User: The target is glutaminyl-peptide cyclotransferase from Alphaproteobacteria.

Target sequence: MALALPAAAPQTPPATPVAAPAPPPVEKPILVHSYPHDSTAFTEGLLIADGALYESTGREGQSVIRQVDLTSGKTLRQATVPDGLFGEGIVAWGPELRSVTWHGGRGFRWSRPGLKKLGEWKYAGEGWAMTDDGHQIILSDGTSRLRFLNPATMAVARTLDVTVNGRPLKYLNELEYIDGQIWANVWMTPYIVRIDPGSGEVKGVVDLSELVARAGVTDRDSVANGIAYDRAKHRIFVTGKNWPELYEIRLNSSVR

Starting nanobody, numbered sequentially: QVQLVESGGGLVQAGGSLRLSCVVSGSIDLNSETGWYRQAPGKQRELVAAIHSVGITKYVDSVKGRFTISKDNAKKTVYLQMNSLKPEDTADYFCNLRNFLSGRRQVWGQGTQVTVSS

The predicted pose of the binder on its target:
């Protein structure tokens, strides 16, 4: 059964369209290993510094910063976030951890590994998460803009507008700096984005949807959040709020 | 209640193009994803492309580089631009909306037929 189609107006042999920028590739990570994770932890920050795993947890009156044994998931030491504040992300800088809180613009400095409070610092607006690129501290606040802070003063030195497919990408949450890119959980999604720190353009997406399913959580607040990188061993770890496991992952794209 | 209305299907020669539209009525929350699925006779329904409310897109390998999913928030419309069509793209195409975090609630449109002739 052949139908005659109305002919489209003939065009010159298809000009190779000027390549619209391809959307960033999306890949599911390879699960390398599962580790226990405290299912009561409302994870707001996760990092590895000098081989030690540190986690910051949220919820007013319940927030802690702690060193965690990777293999067992047990707390080795912890400190309470002051004044019942809702704890948020952390970053390691020299001999310190530095932390933010959700509201009120109060941050704290902690000795590492001892986790003694050394002082406070202040910032405008909300604080969600932090990482560093070796030169500056990078702060997310749930908007599409990242703040780069001078680590000596914690003052904003520059900002970066993050885009995906040419549009602002909001809800940037837990952060990690891996192989020259900023990795960010996107709040309320199973996605981690890999951001070019110069342009703010998302260059790739890590789809955690199978790991979210594996974690077995159903509460809407128990989102994927937390990325840790062991730079010395090139190991990447992810978890989520109230997840019973922490996952070691690898990307196919990073193999070569 | 959310409703999905597809349009833009039809008959087209191999190498040609079509643009499918899916008009979404009702409210869409930030943890939702709208996608296009297709089903050829005797085959299972498969994902073709999806776009998350935050703007992240996904594609099945067989359509990468040929199909583009996009949305217009003002018109509450999700588009599938299909270029370089092949006879194996012949199928019923369905718009779908799903939520990643709460249950497995999905909403489906009625479908629109795409036929690619050689």

Reply: All structures and outcomes here are computed predictions, untested by experiment.

User: What does L30A/K58Y/Y59F do to the nanobody?

Reply: It brings a large predicted loss. In the baseline, binder Leu30 in CDR1 rests against target Tyr171 and Met188, while Lys58 and Tyr59 in CDR2 meet target Val26 and Pro23, respectively. The variant has no reliable pose. Alanine may leave a hydrophobic gap, but the three swaps cannot be separated.

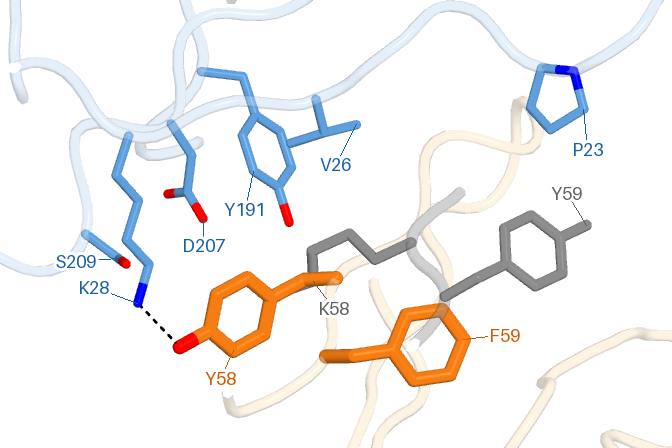
K58Y/Y59F near target Pro23, Val26 and Tyr191, with old side chains gray, new ones orange and target residues blue. In every panel, a dashed line is a polar contact in that particular model; some don't hold up in repeat predictions, and the text doesn't count them.

User: And E33V/T57L/L101K?

Reply: This ranks far worse, with no dependable placement. Binder Glu33 hydrogen-bonds to target Tyr191, which a valine side chain cannot do, and Leu101 in CDR3 lies against target Met188, where a charge may be unwelcome. Binder Thr57 only grazes the target.

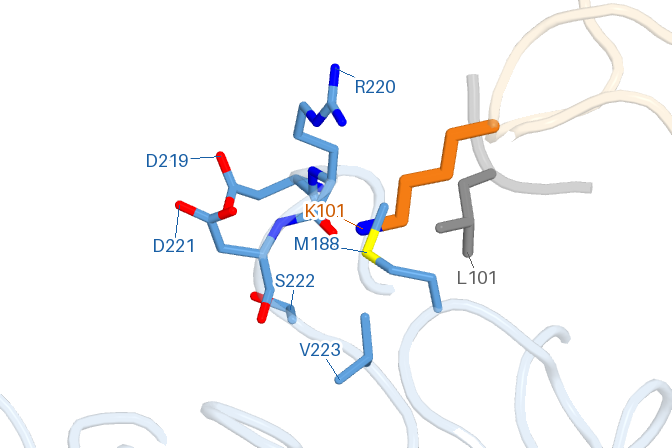
L101K overlaid on the earlier pose, near target Met188 and Arg220.

User: How does T57Q/K58D fare?

Reply: It scores far below the baseline, and its pose is uncertain. Aspartate shortens binder Lys58, which leans on target Val26, and reverses its charge near target Asp207. Repulsion is plausible, though Gln57 may contribute.

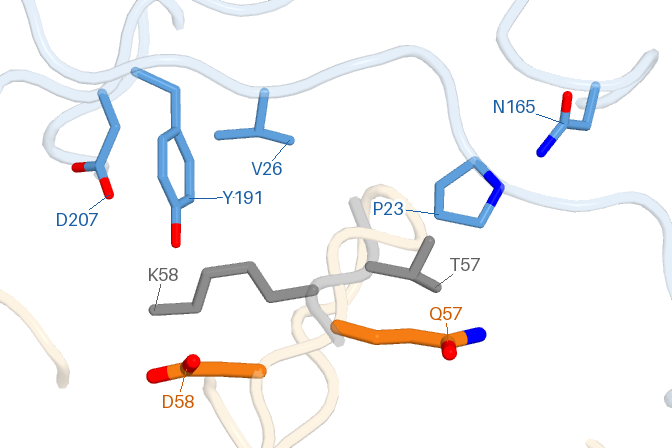
T57Q/K58D near target Val26, Asn165 and Asp207.

User: What about H52Y alone?

Reply: It is predicted to diminish binding sharply. Binder His52 in CDR2 sits against target Thr189 and Tyr191. Tyrosine yields no trustworthy pose, perhaps because its larger ring does not fit.

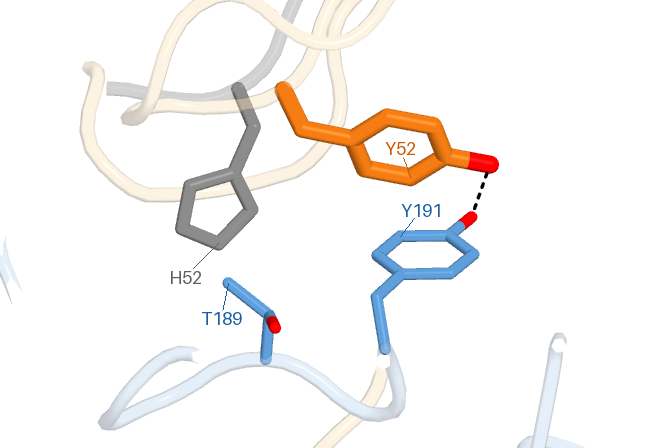
H52Y beside target Thr189 and Tyr191.

User: What happens with L30F?

Reply: The ranking is essentially unchanged, so the baseline stays. Like leucine, phenylalanine contacts target Tyr171 and Met188, suggesting that this patch accepts different hydrophobic shapes.

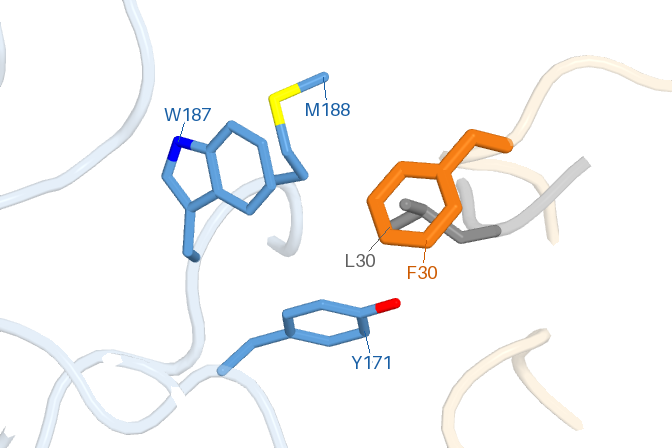
L30F beside target Tyr171, Trp187 and Met188.

User: And H52R?

Reply: That is computed to be strongly unfavorable, with no reliable pose to replace histidine's packing on target Thr189 and Tyr191. Arginine and tyrosine both reach farther than histidine, so space may be limited here.

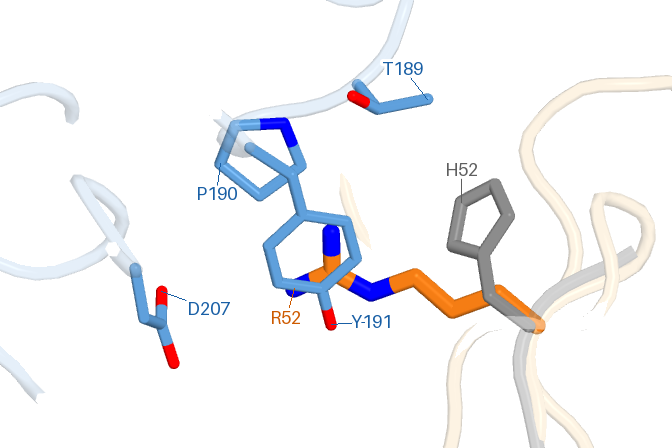
H52R overlaid on the earlier pose, near target Thr189, Tyr191 and Asp207.

User: What does I56T do?

Reply: It produces a large predicted loss. Binder Ile56 in CDR2 nestles against Tyr191 and Val205 on the target's strands. Threonine is also branched, but smaller and polar, and the pose becomes uncertain. This spot probably needs hydrophobic bulk.

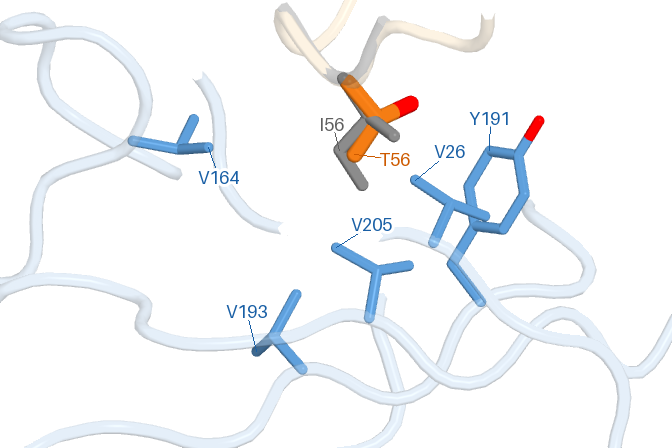
I56T overlaid on the earlier pose, near target Tyr191, Val193 and Val205.

User: How about N31S?

Reply: It gives a predicted gain and becomes the baseline. Asn31 in CDR1 only brushes target Met188, and serine brushes Met188 and Arg220. The clearer changes are elsewhere: binder Asp29 gains a salt bridge to target Arg220, and binder Val54 now reaches target Val186. The smaller side chain may let the loops settle closer.

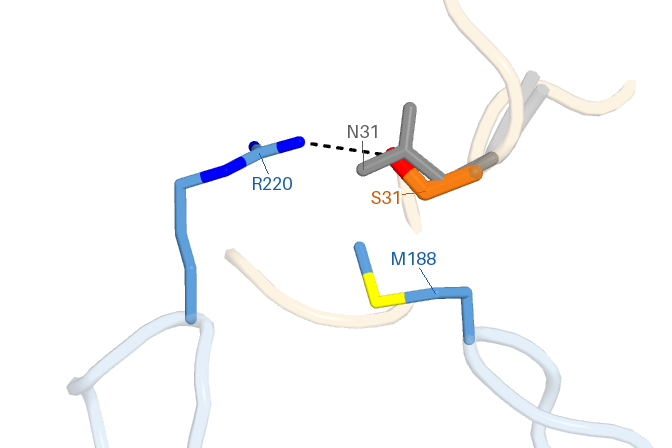
N31S near target Met188 and Arg220.

User: What comes of S31W/F100I?

Reply: The pair ranks far worse. Trp31 does press against target Met188, but Ile100 in CDR3 has no stable contact, whereas phenylalanine met target Pro190 and Ser209. Binder Val54 also loses target Val186, and binder Lys58 loses a hydrogen bond to target Tyr191. Tryptophan's bulk may displace the binder, though neither swap is isolated.

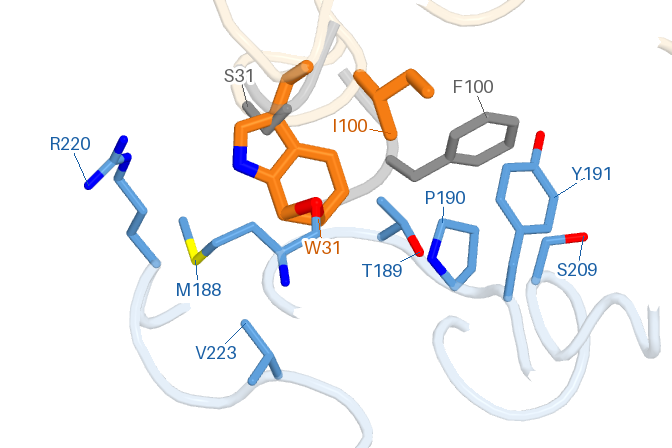
S31W/F100I near target Met188, Pro190 and Arg220.

User: And D29E/T57A/L101K?

Reply: This round scores far below the baseline, without a convincing pose. Glutamate keeps the charge of binder Asp29 but changes its reach toward target Arg220. Alanine lacks the hydroxyl of binder Thr57, which now hydrogen-bonds to target Asn165. Lysine puts a charge where binder Leu101 meets target Met188 and Val223. Any of these could matter.

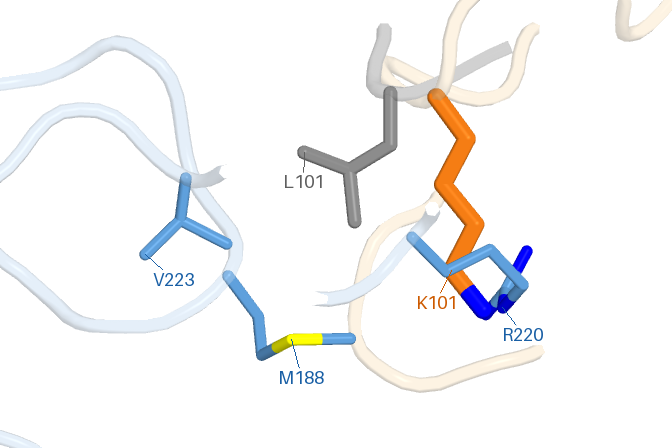
L101K overlaid on the earlier pose, near target Met188, Arg220 and Val223.

User: What about I56T/F100M?

Reply: It is predicted to diminish binding greatly, leaving the placement uncertain. Binder Ile56 contacts target Tyr191 and Val205, and Phe100 contacts target Pro190 and Ser209. I56T was already costly alone, so this says little about methionine.

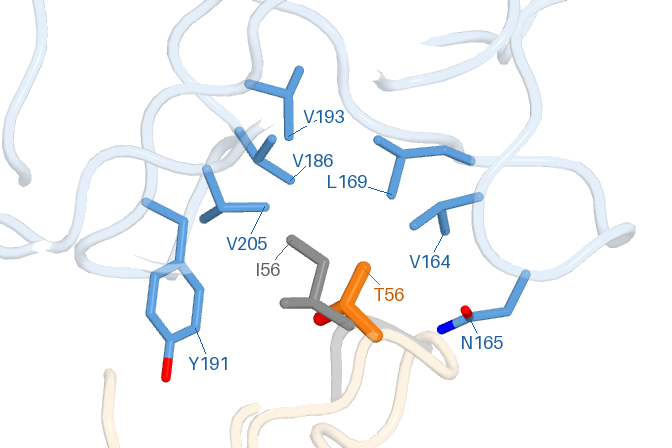
I56T overlaid on the earlier pose, near target Val186, Tyr191 and Val205.

User: How does G55K compare?

Reply: It ranks far worse. Position 55 in CDR2 keeps its backbone hydrogen bond to target Asn165, so the contacts do not explain the result. The loop may need glycine's flexibility, or lysine may be repelled by nearby target Arg167.

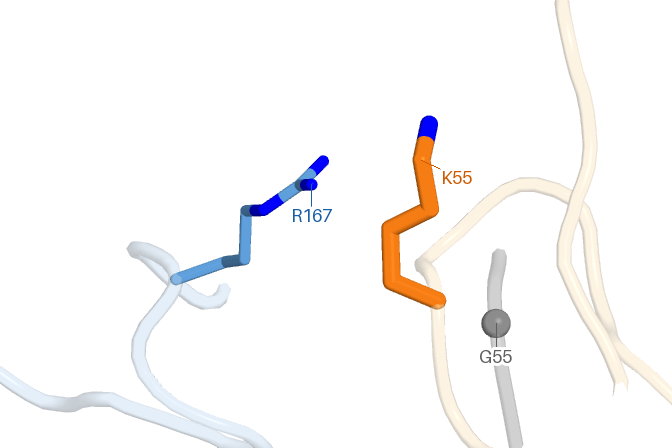
G55K near target Arg167.

User: What does S32E/F100S/S102T do?

Reply: It is computed to be favorable, and all three swaps are carried forward. Binder positions 32 and 102 make no lasting target contact before or after. Ser100 still touches target Pro190 but loses Ser209, while binder Leu101 gains target Thr189. CDR3 may sit better with the smaller residue, but no single swap can take the credit.

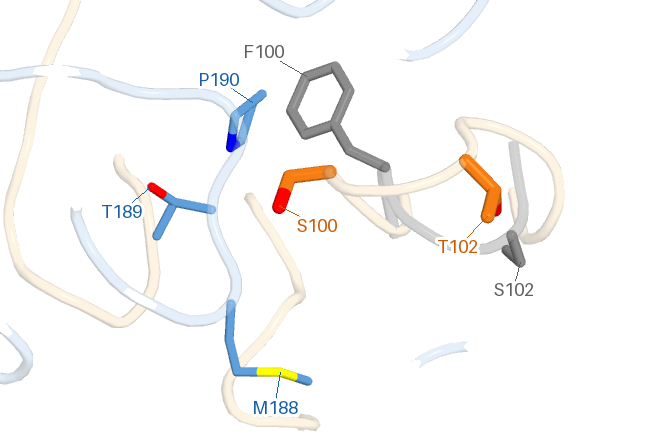
F100S/S102T near target Met188, Thr189 and Pro190, with the old binder overlaid on the new pose.

User: And D29L/E33Y/L101T?

Reply: The result is a large predicted loss with no dependable pose. Leucine cannot form binder Asp29's salt bridge to target Arg220, tyrosine replaces the Glu33 carboxylate that pairs with target Tyr191, and threonine offers less hydrophobic surface than Leu101 to target Met188 and Thr189. Their separate costs are unknown.

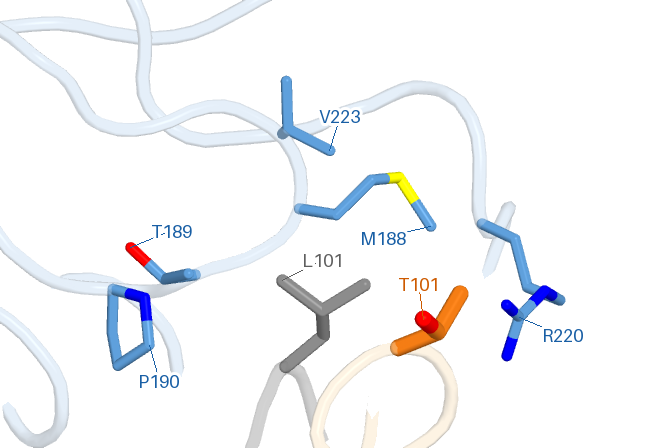
L101T overlaid on the earlier pose, near target Met188 and Thr189.

User: What about S31Y/V54K/L101F?

Reply: It scores far below the baseline and cannot be placed reliably. Binder Val54 in CDR2 fits among target Leu169, Tyr171, Val186 and Thr189, a largely hydrophobic site that probably resists lysine. The new rings could also crowd target Met188, which binder Ser31 skims and Leu101 rests against.

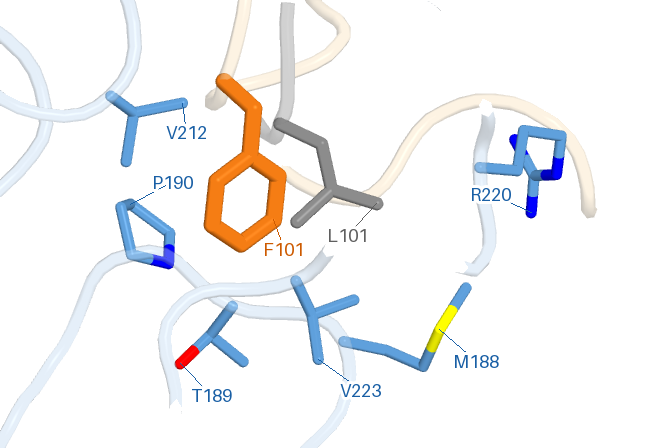
L101F overlaid on the earlier pose, near target Met188, Thr189 and Pro190.

User: How does I56S/T57N do?

Reply: It is computed to be highly unfavorable, and the pose is unresolved. Serine removes most of the bulk that binder Ile56 sets against target Tyr191 and Val205, echoing I56T. Asparagine may also disturb binder Thr57's hydrogen bond to target Asn165.

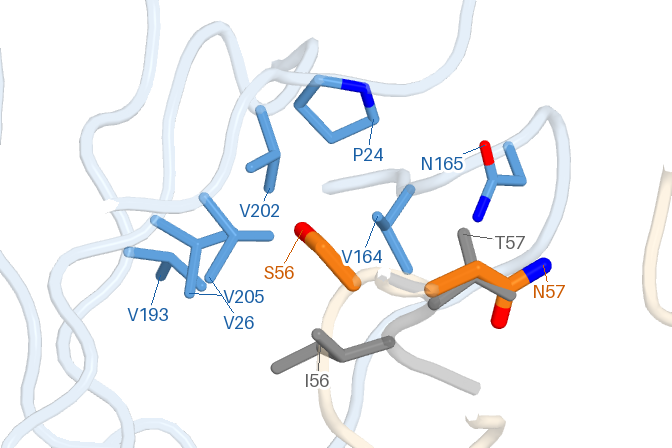
I56S/T57N overlaid on the earlier pose, near target Val164, Asn165 and Val205.

User: And L30I/R105N?

Reply: This is predicted to boost binding and becomes the baseline. Ile30 keeps target Tyr171 and Met188 but loses the contact leucine had by then made with Trp187. Position 105 in CDR3 has no persistent target contact as either residue. The contacts do not account for the gain, and either swap could be responsible.

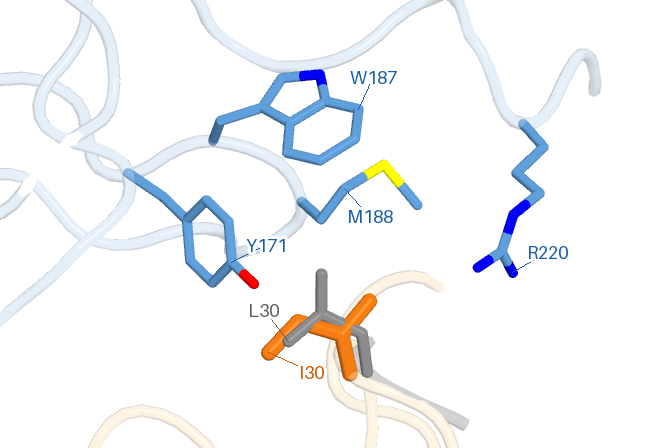
L30I beside target Tyr171, Trp187 and Met188.

User: Which design is best overall?

Reply: The one carrying L30I/N31S/S32E/F100S/S102T/R105N, which ranks far better than the start and has a confidently predicted interface.

Its sequence: QVQLVESGGGLVQAGGSLRLSCVVSGSIDISEETGWYRQAPGKQRELVAAIHSVGITKYVDSVKGRFTISKDNAKKTVYLQMNSLKPEDTADYFCNLRNSLTGRNQVWGQGTQVTVSS

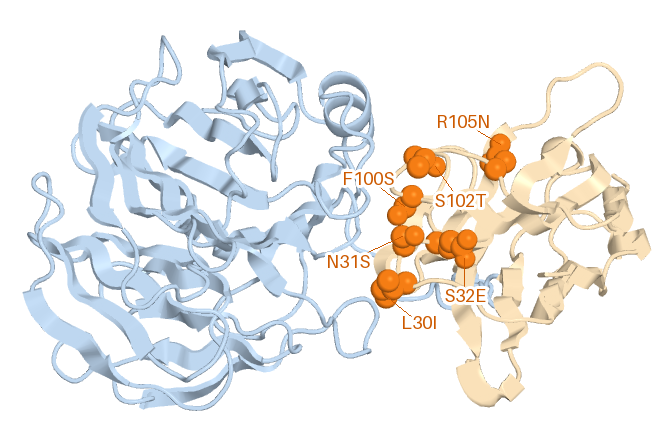
The final complex, with the target pale blue, the binder pale orange and side chains that differ from the start as orange spheres.

User: What does this target want from a binder?

Reply: The predictions favor hydrophobic side chains against the target's Tyr171, Met188 and Tyr191 region: Ile30 on Tyr171 and Met188, Val54 among Leu169, Tyr171, Val186 and Thr189, Ile56 on Tyr191 and Val205, and Leu101 on Met188 and Thr189. They also favor compact His52, Gly55 and a small Ser31. Serine suffices at binder position 100, beside target Pro190.

Polar contacts complete the modelled interface. Binder Asp29 pairs with target Arg220, Glu33 with Tyr191, and Thr57 and the Gly55 backbone with Asn165. Binder Lys58 lies against target Val26, hydrogen-bonds to Tyr191 and forms a salt bridge with Asp207, while binder Tyr59 covers Pro23.

Single swaps argue most clearly against longer side chains at binder position 52, lysine at 55 and a smaller polar residue at 56. Combined swaps suggest, less firmly, avoiding large rings at 31, lysine at 54 or 101, and loss of the charges at 29, 33 and 58.